# Editing a nanobody against a Planctomycetia metallopeptidase

Target, a metallopeptidase from Planctomycetia (possibly a single domain): MMILHELAHAYHDQVFGFEHPRIKAAYNRVAAEGIYDSVQRNNGKMERAYGMNNHKEYFAESSEAFFGTNDFYPFDHEQLKRHDPRMDRLLGELWRTAEP

Starting nanobody, numbered sequentially along the chain: QVQLVESGGGSVQAGGSLRLSCAASGNISRIYTMGWFRQGPGKEREGVASIITHNGGTYYTDSVKGRFTISQDNAKNTIYLQMNSLKPEDTAMYFCAGSHYVFVDPDRREYYKYWGRGTQVTVSS

All structures and binding outcomes here are computed predictions, not measurements.

## p.Val102His

The CDR3 edit p.Val102His ranks worse than the starting design. Val102 forms backbone hydrogen bonds with target Ser38 and Gln40 and rests against Val39 and Tyr73. The mutant cannot be placed reliably, but a polar ring may be a poor match for those hydrophobic neighbors.

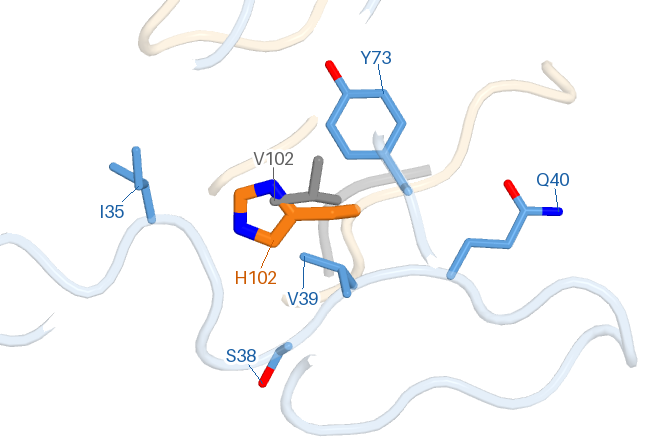
p.Val102His overlaid on the earlier pose, with the old side chain gray, the new one orange, and target Ile35, Ser38, Val39, Gln40 and Tyr73 blue. Throughout, dashed lines are the polar contacts of just the one model drawn; the discussion ignores those that don't recur across predictions.

## p.Ile52Asn

In CDR2, p.Ile52Asn is predicted to be harmful. Ile52 lies against target Tyr73, and an amide probably offers that ring less nonpolar surface, although the mutant's binding geometry is uncertain.

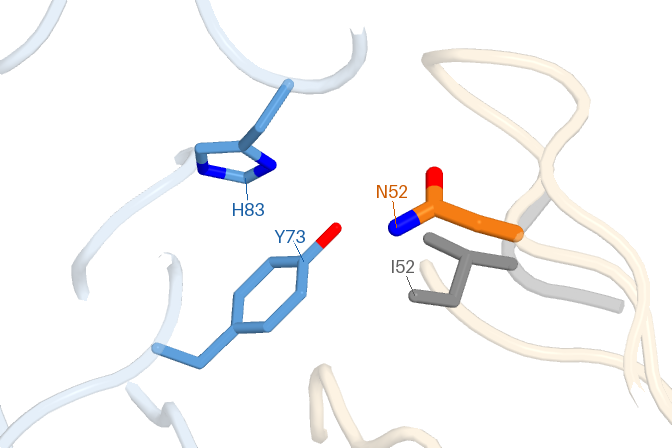
p.Ile52Asn beside target Tyr73 and His83.

## p.His100Glu

The CDR3 edit p.His100Glu is predicted to be harmless, but brings no gain and is not kept. Both side chains only graze target Ser38, which may explain the tolerance for a new charge. Binder His54 loses its hydrogen bond to the backbone of target His83 without evident cost.

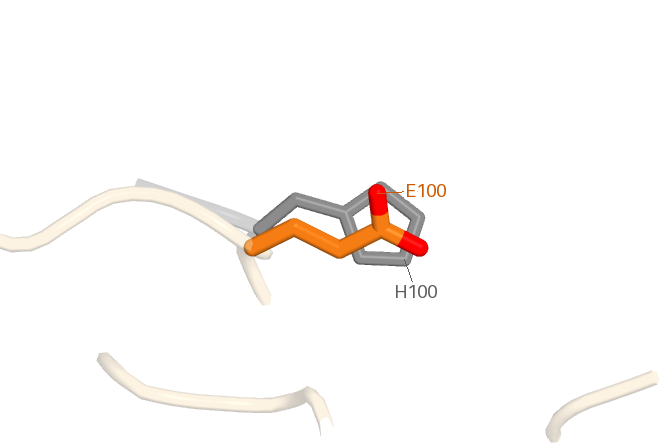
p.His100Glu, with no target residue near enough to draw.

## p.Tyr101His

With p.Tyr101His in CDR3, predicted affinity increases greatly. Tyrosine sits against target Ser38 and Met46; histidine keeps both contacts and adds a hydrogen bond to Ser38. The smaller ring appears to bring a nitrogen within reach of the serine while still covering the methionine. This mutant becomes the best design so far.

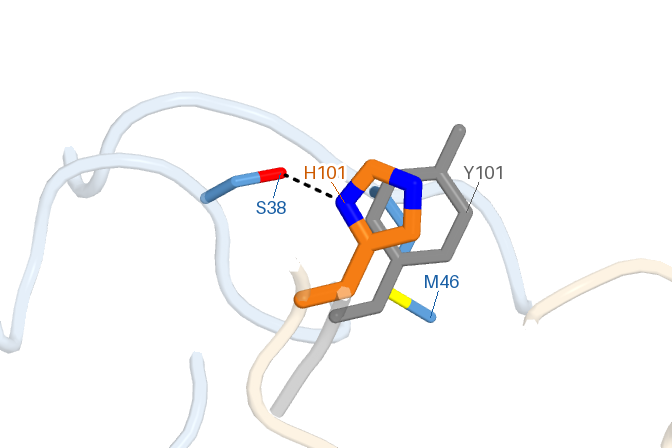
p.Tyr101His with target Ser38 and Met46.

## p.Tyr32Ile

In CDR1, p.Tyr32Ile leaves the ranking essentially unchanged and is set aside. Tyrosine skims target Glu33 and Gly34, and isoleucine skims Ile35, so one marginal contact replaces another. Target His83 gains a contact with binder Val102 but loses a hydrogen bond with binder His54.

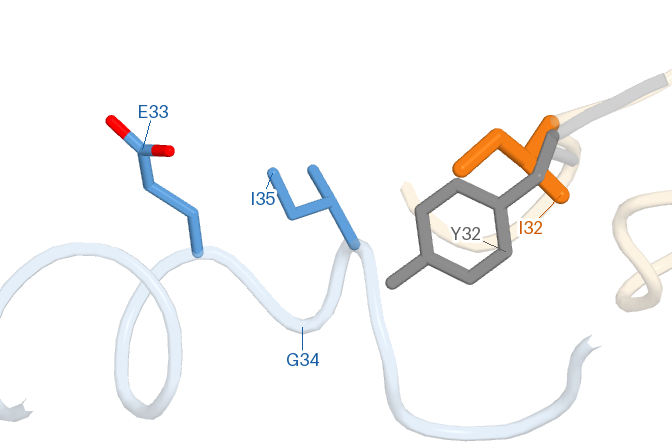
p.Tyr32Ile near target Glu33, Gly34 and Ile35.

## p.Tyr32Arg

The p.Tyr32Arg mutant is predicted to bind more tightly. Where tyrosine hardly reaches target Glu33 and Gly34, arginine hydrogen-bonds to the backbone of both. Its long, flexible side chain plausibly delivers donors to carbonyls exposed at the end of a helix. The best design so far now carries Arg32 and His101.

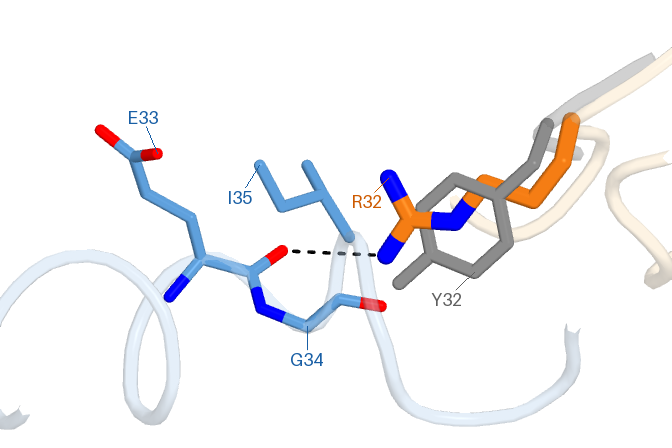
p.Tyr32Arg near target Glu33, Gly34 and Ile35.

## p.Val102His with Arg32 and His101

On this background, p.Val102His ranks worse. Histidine retains valine's contacts, reaches target Ile35 and His83, and adds a hydrogen bond to the Ser38 backbone. However, binder Arg32 and Tyr111 lose their bonds to target Gly34 and Gly44, respectively, though binder Arg108 picks up Gly44. Burying a polar ring may cost more than the added contacts repay.

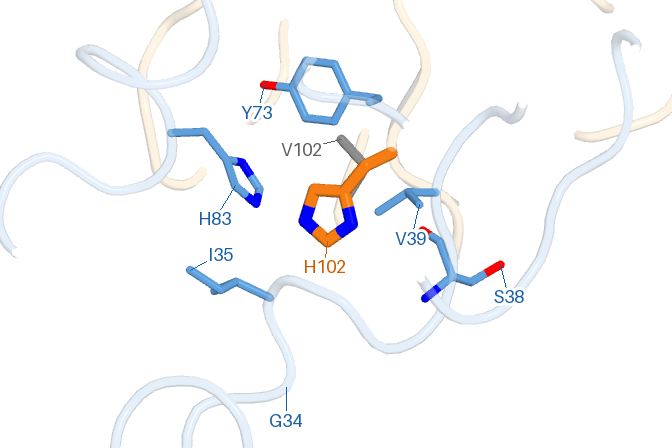
p.Val102His among target Ile35, Ser38, Val39, Tyr73 and His83.

## p.Ile52Thr

Predicted affinity decreases with p.Ile52Thr. Threonine is branched like isoleucine but shorter and more polar, and it holds no lasting contact with the target. Losing the packing against target Tyr73 is the likely cost.

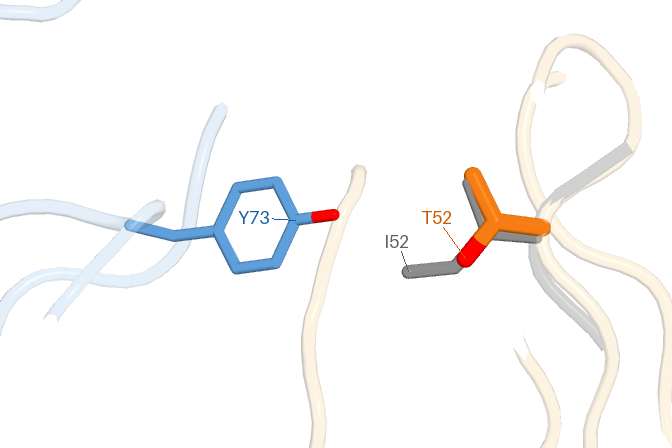
p.Ile52Thr beside target Tyr73.

## p.Phe103Gln

The CDR3 edit p.Phe103Gln is predicted to be neutral and is not adopted. Glutamine keeps phenylalanine's contact with target Met46 but gives up Gln40. A new hydrogen bond from the backbone of binder Asp105 to Gln40 may compensate, and an aromatic ring seems dispensable here.

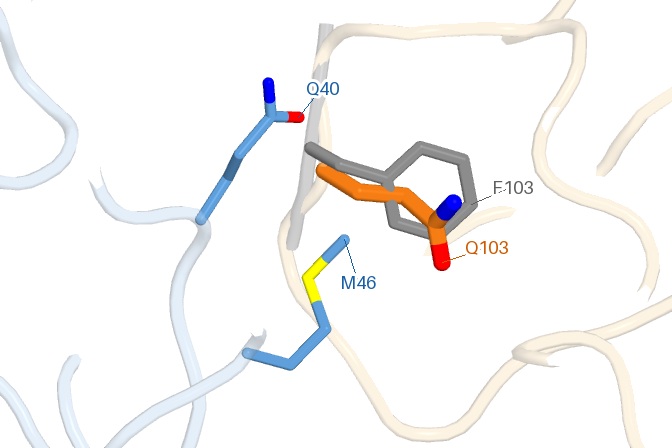
p.Phe103Gln with target Gln40 and Met46.

## p.Tyr59Arg and p.Phe103Tyr

Together, p.Tyr59Arg in CDR2 and p.Phe103Tyr rank far worse. Position 59 trades a faint contact with target Tyr73 for a hydrogen bond to Gln40. Position 103 leaves target Met46 for Tyr73 and Phe75 and bonds to Gln79. Meanwhile, binder Val104 loses both its backbone bond to target Gln40 and its packing against Tyr73. The new contacts may displace better ones, but neither edit can be blamed alone.

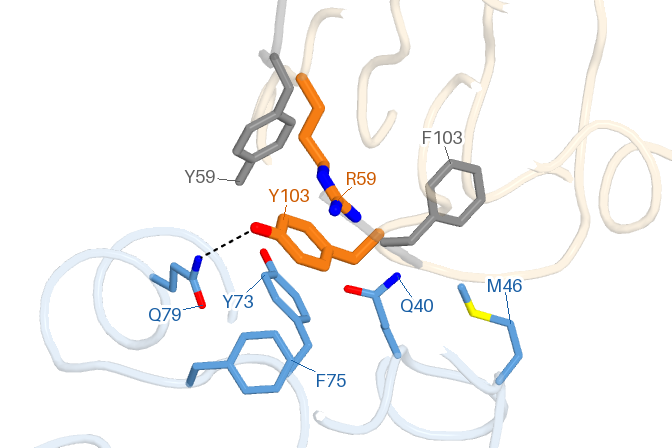
p.Tyr59Arg and p.Phe103Tyr with target Gln40, Met46, Tyr73, Phe75 and Gln79.

## p.Val104Phe and p.Tyr111Val

The CDR3 mutant combining p.Val104Phe and p.Tyr111Val is predicted to bind much more weakly. Phe104 keeps the backbone bond to target Gln40, but packs against Gln40 and Phe75 instead of Tyr73. Val111 still meets target Met46, yet lacks tyrosine's hydrogen bond to the Gly44 backbone. Binder Asn55 also loses its bond to target His83. Either edit, or both, could be responsible.

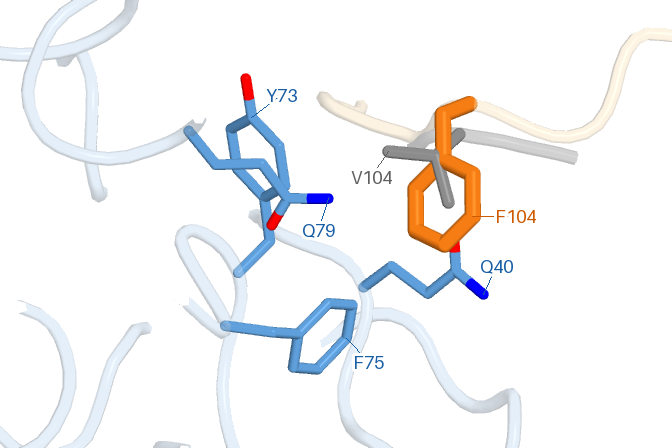
p.Val104Phe among target Gln40, Tyr73, Phe75 and Gln79.

## p.Asn55Lys

In CDR2, p.Asn55Lys is predicted to be very harmful. Asparagine hydrogen-bonds to target Tyr73 and His83 while nestling against Arg82 and His83. Lysine merely brushes Arg82, and binder His54 also loses its hold on His83. A long cation probably cannot reproduce the compact amide's geometry, especially beside an arginine.

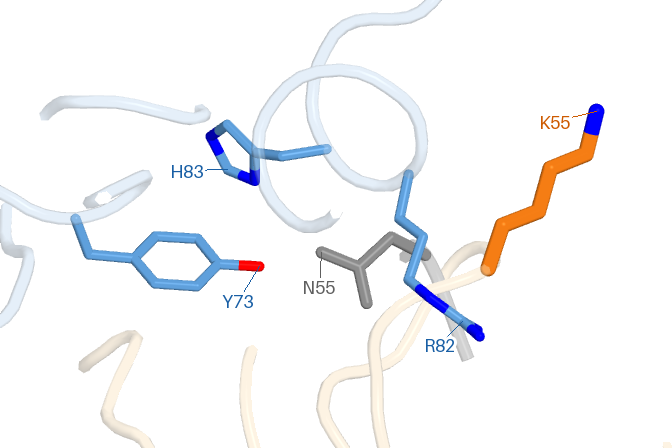
p.Asn55Lys with target Tyr73, Arg82 and His83.

## p.His54Tyr

The CDR2 mutant p.His54Tyr ranks about level with the best design so far, so histidine stays. Either ring lies against target Ile35 and His83, but only histidine hydrogen-bonds to His83. That bond appears to contribute little.

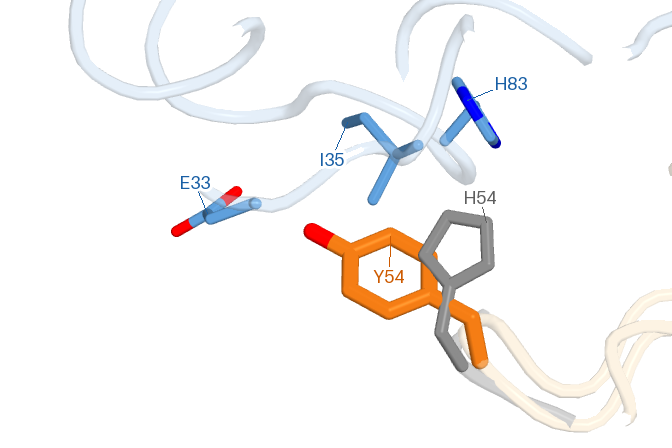
p.His54Tyr near target Glu33, Ile35 and His83.

## p.Gly57Phe

Predicted affinity decreases sharply with p.Gly57Phe in CDR2. Glycine makes only glancing contact with target Arg82, and the mutant yields no dependable model of the complex, so contacts cannot explain the result. A rigid ring may be hard to accommodate here.

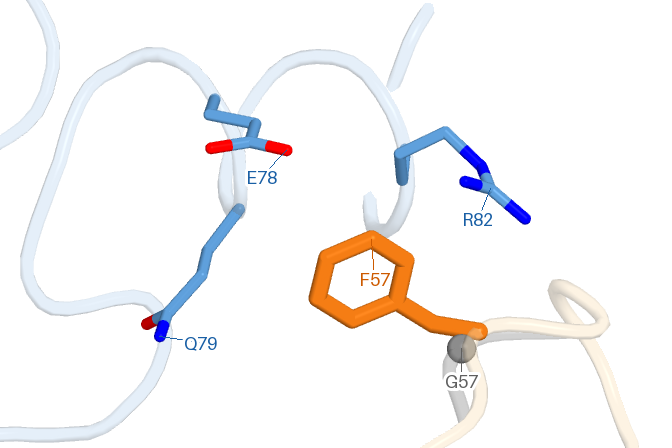
p.Gly57Phe near target Glu78, Gln79 and Arg82.

## p.Ile52Phe

The p.Ile52Phe mutant ranks far worse. Phenylalanine still meets target Tyr73, but binder Asn55 loses its hydrogen bond to that tyrosine, perhaps through crowding. Taken with the asparagine and threonine mutants, this suggests that position 52 needs isoleucine's shape as well as its hydrophobicity.

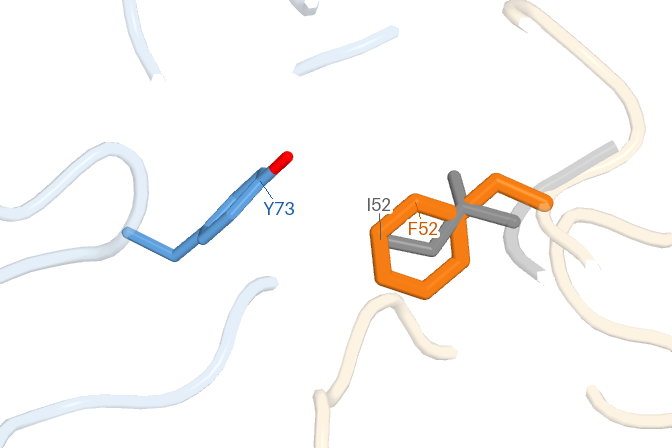
p.Ile52Phe beside target Tyr73.

## p.His101Tyr and p.Asp105Asn

Pairing p.His101Tyr with p.Asp105Asn in CDR3 is predicted to be strongly harmful. Tyrosine touches target Ser38 and Met46 without histidine's hydrogen bond to Ser38, and Asn105 loses aspartate's bond to target Gln40. Binder Arg32 also releases the backbone of target Glu33. Undoing the earlier gain at 101 probably contributes, while the separate effect at 105 is unknown.

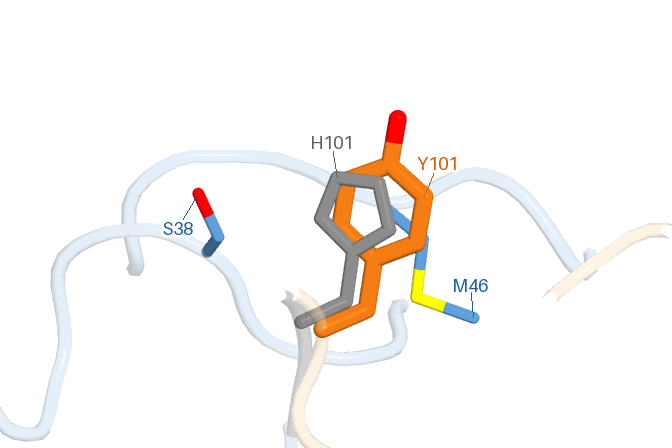
p.His101Tyr with target Ser38 and Met46.

## p.Gly57Leu and p.Val102Phe

Pairing p.Gly57Leu with p.Val102Phe is predicted to be helpful. Leucine, more pliable than an aromatic ring, settles against target Gln79 and Arg82, on a helix that glycine scarcely reaches. Phe102 preserves valine's backbone bonds and packing and extends to target Ile35 and His83. It covers the same residues as histidine did, presumably without the cost of burying polar atoms.

The backbone of binder Asn55 gains a bond to target Arg82, while binder Arg32 and His54 lose bonds to target Glu33 and His83, respectively. Neither edit can be credited alone, and both enter the best design so far.

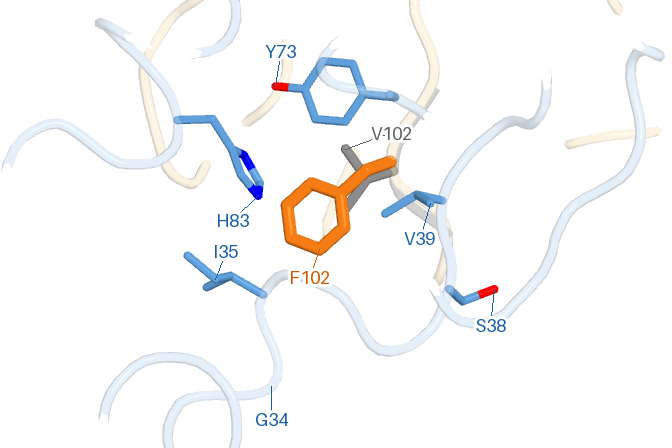
p.Val102Phe among target Ile35, Ser38, Val39, Tyr73 and His83.

## p.Asn55Arg

With p.Asn55Arg, the nanobody is predicted to bind far more weakly. Arginine bonds to the backbone of target Arg82 and lies against His83 and Pro85, but forfeits asparagine's hydrogen bonds to Tyr73 and His83. Binder Leu57 also shifts from target Gln79 to His83. Like lysine, arginine seems too long for this polar site.

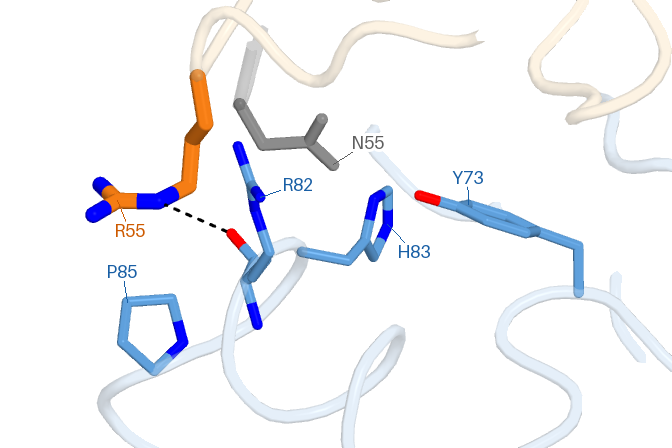
p.Asn55Arg with target Tyr73, Arg82, His83 and Pro85.

## p.Asn55Leu and p.Phe102His

The mutant carrying p.Asn55Leu and p.Phe102His ranks far worse. Its placement is too uncertain to assign contacts or divide the blame. Leucine cannot supply the amide's hydrogen bonds to target Tyr73 and His83, and histidine has already fared poorly at 102, so both may contribute.

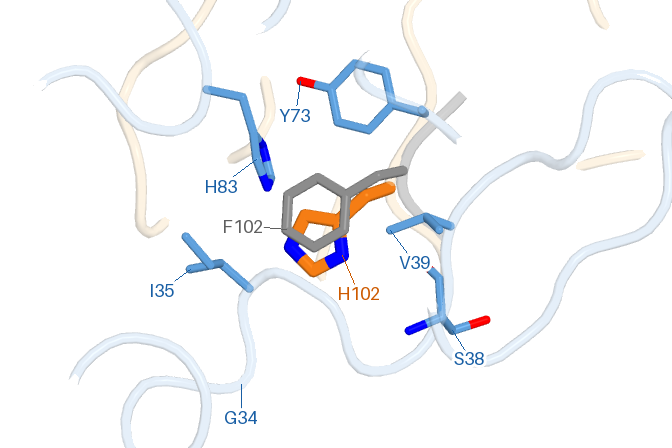
p.Phe102His among target Ile35, Ser38, Val39, Tyr73 and His83.

## The resulting design and the target's preferences

The best design overall carries p.Tyr32Arg, p.Gly57Leu, p.Tyr101His and p.Val102Phe. It ranks far better than the start, and its interface is predicted with confidence.

Final sequence: QVQLVESGGGSVQAGGSLRLSCAASGNISRIRTMGWFRQGPGKEREGVASIITHNGLTYYTDSVKGRFTISQDNAKNTIYLQMNSLKPEDTAMYFCAGSHHFFVDPDRREYYKYWGRGTQVTVSS

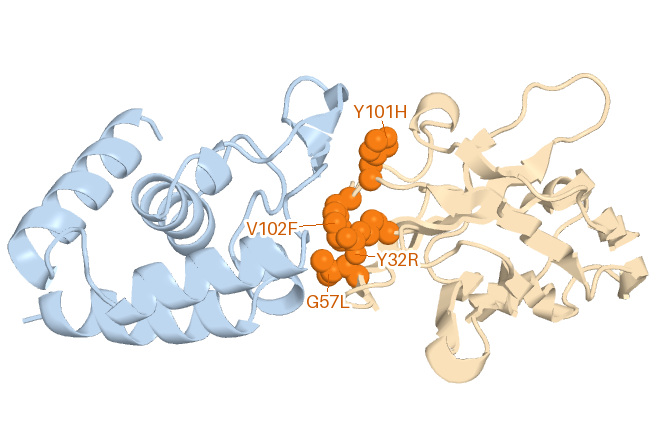
The whole final complex, with the target pale blue, the binder pale orange and side chains that differ from the start as orange spheres.

In CDR3, the predictions favor backbone hydrogen bonds from binder positions 102 and 104 to the target strand spanning Ser38 to Gln40. Around these, they favor histidine at 101 to bond with target Ser38, and a nonpolar residue at 102 against Val39 and Tyr73, with phenylalanine doing best in company with binder Leu57. Binder Val104, Asp105 and Tyr111 are worth retaining, though the evidence comes only from paired edits.

In CDR2, the predictions favor isoleucine at 52 against target Tyr73 and a compact asparagine at 55 bridging Tyr73 and His83. In CDR1, they favor arginine at 32, although its bonds to the target backbone vary between models. Binder position 54 tolerates tyrosine, 100 glutamate and 103 glutamine.

The predictions disfavor long cations at binder position 55, polar or aromatic replacements at 52, phenylalanine at 57 and histidine at 102. Added contacts are a poor guide when they come at the expense of the existing hydrogen bonds and packing around target Gln40 and Tyr73.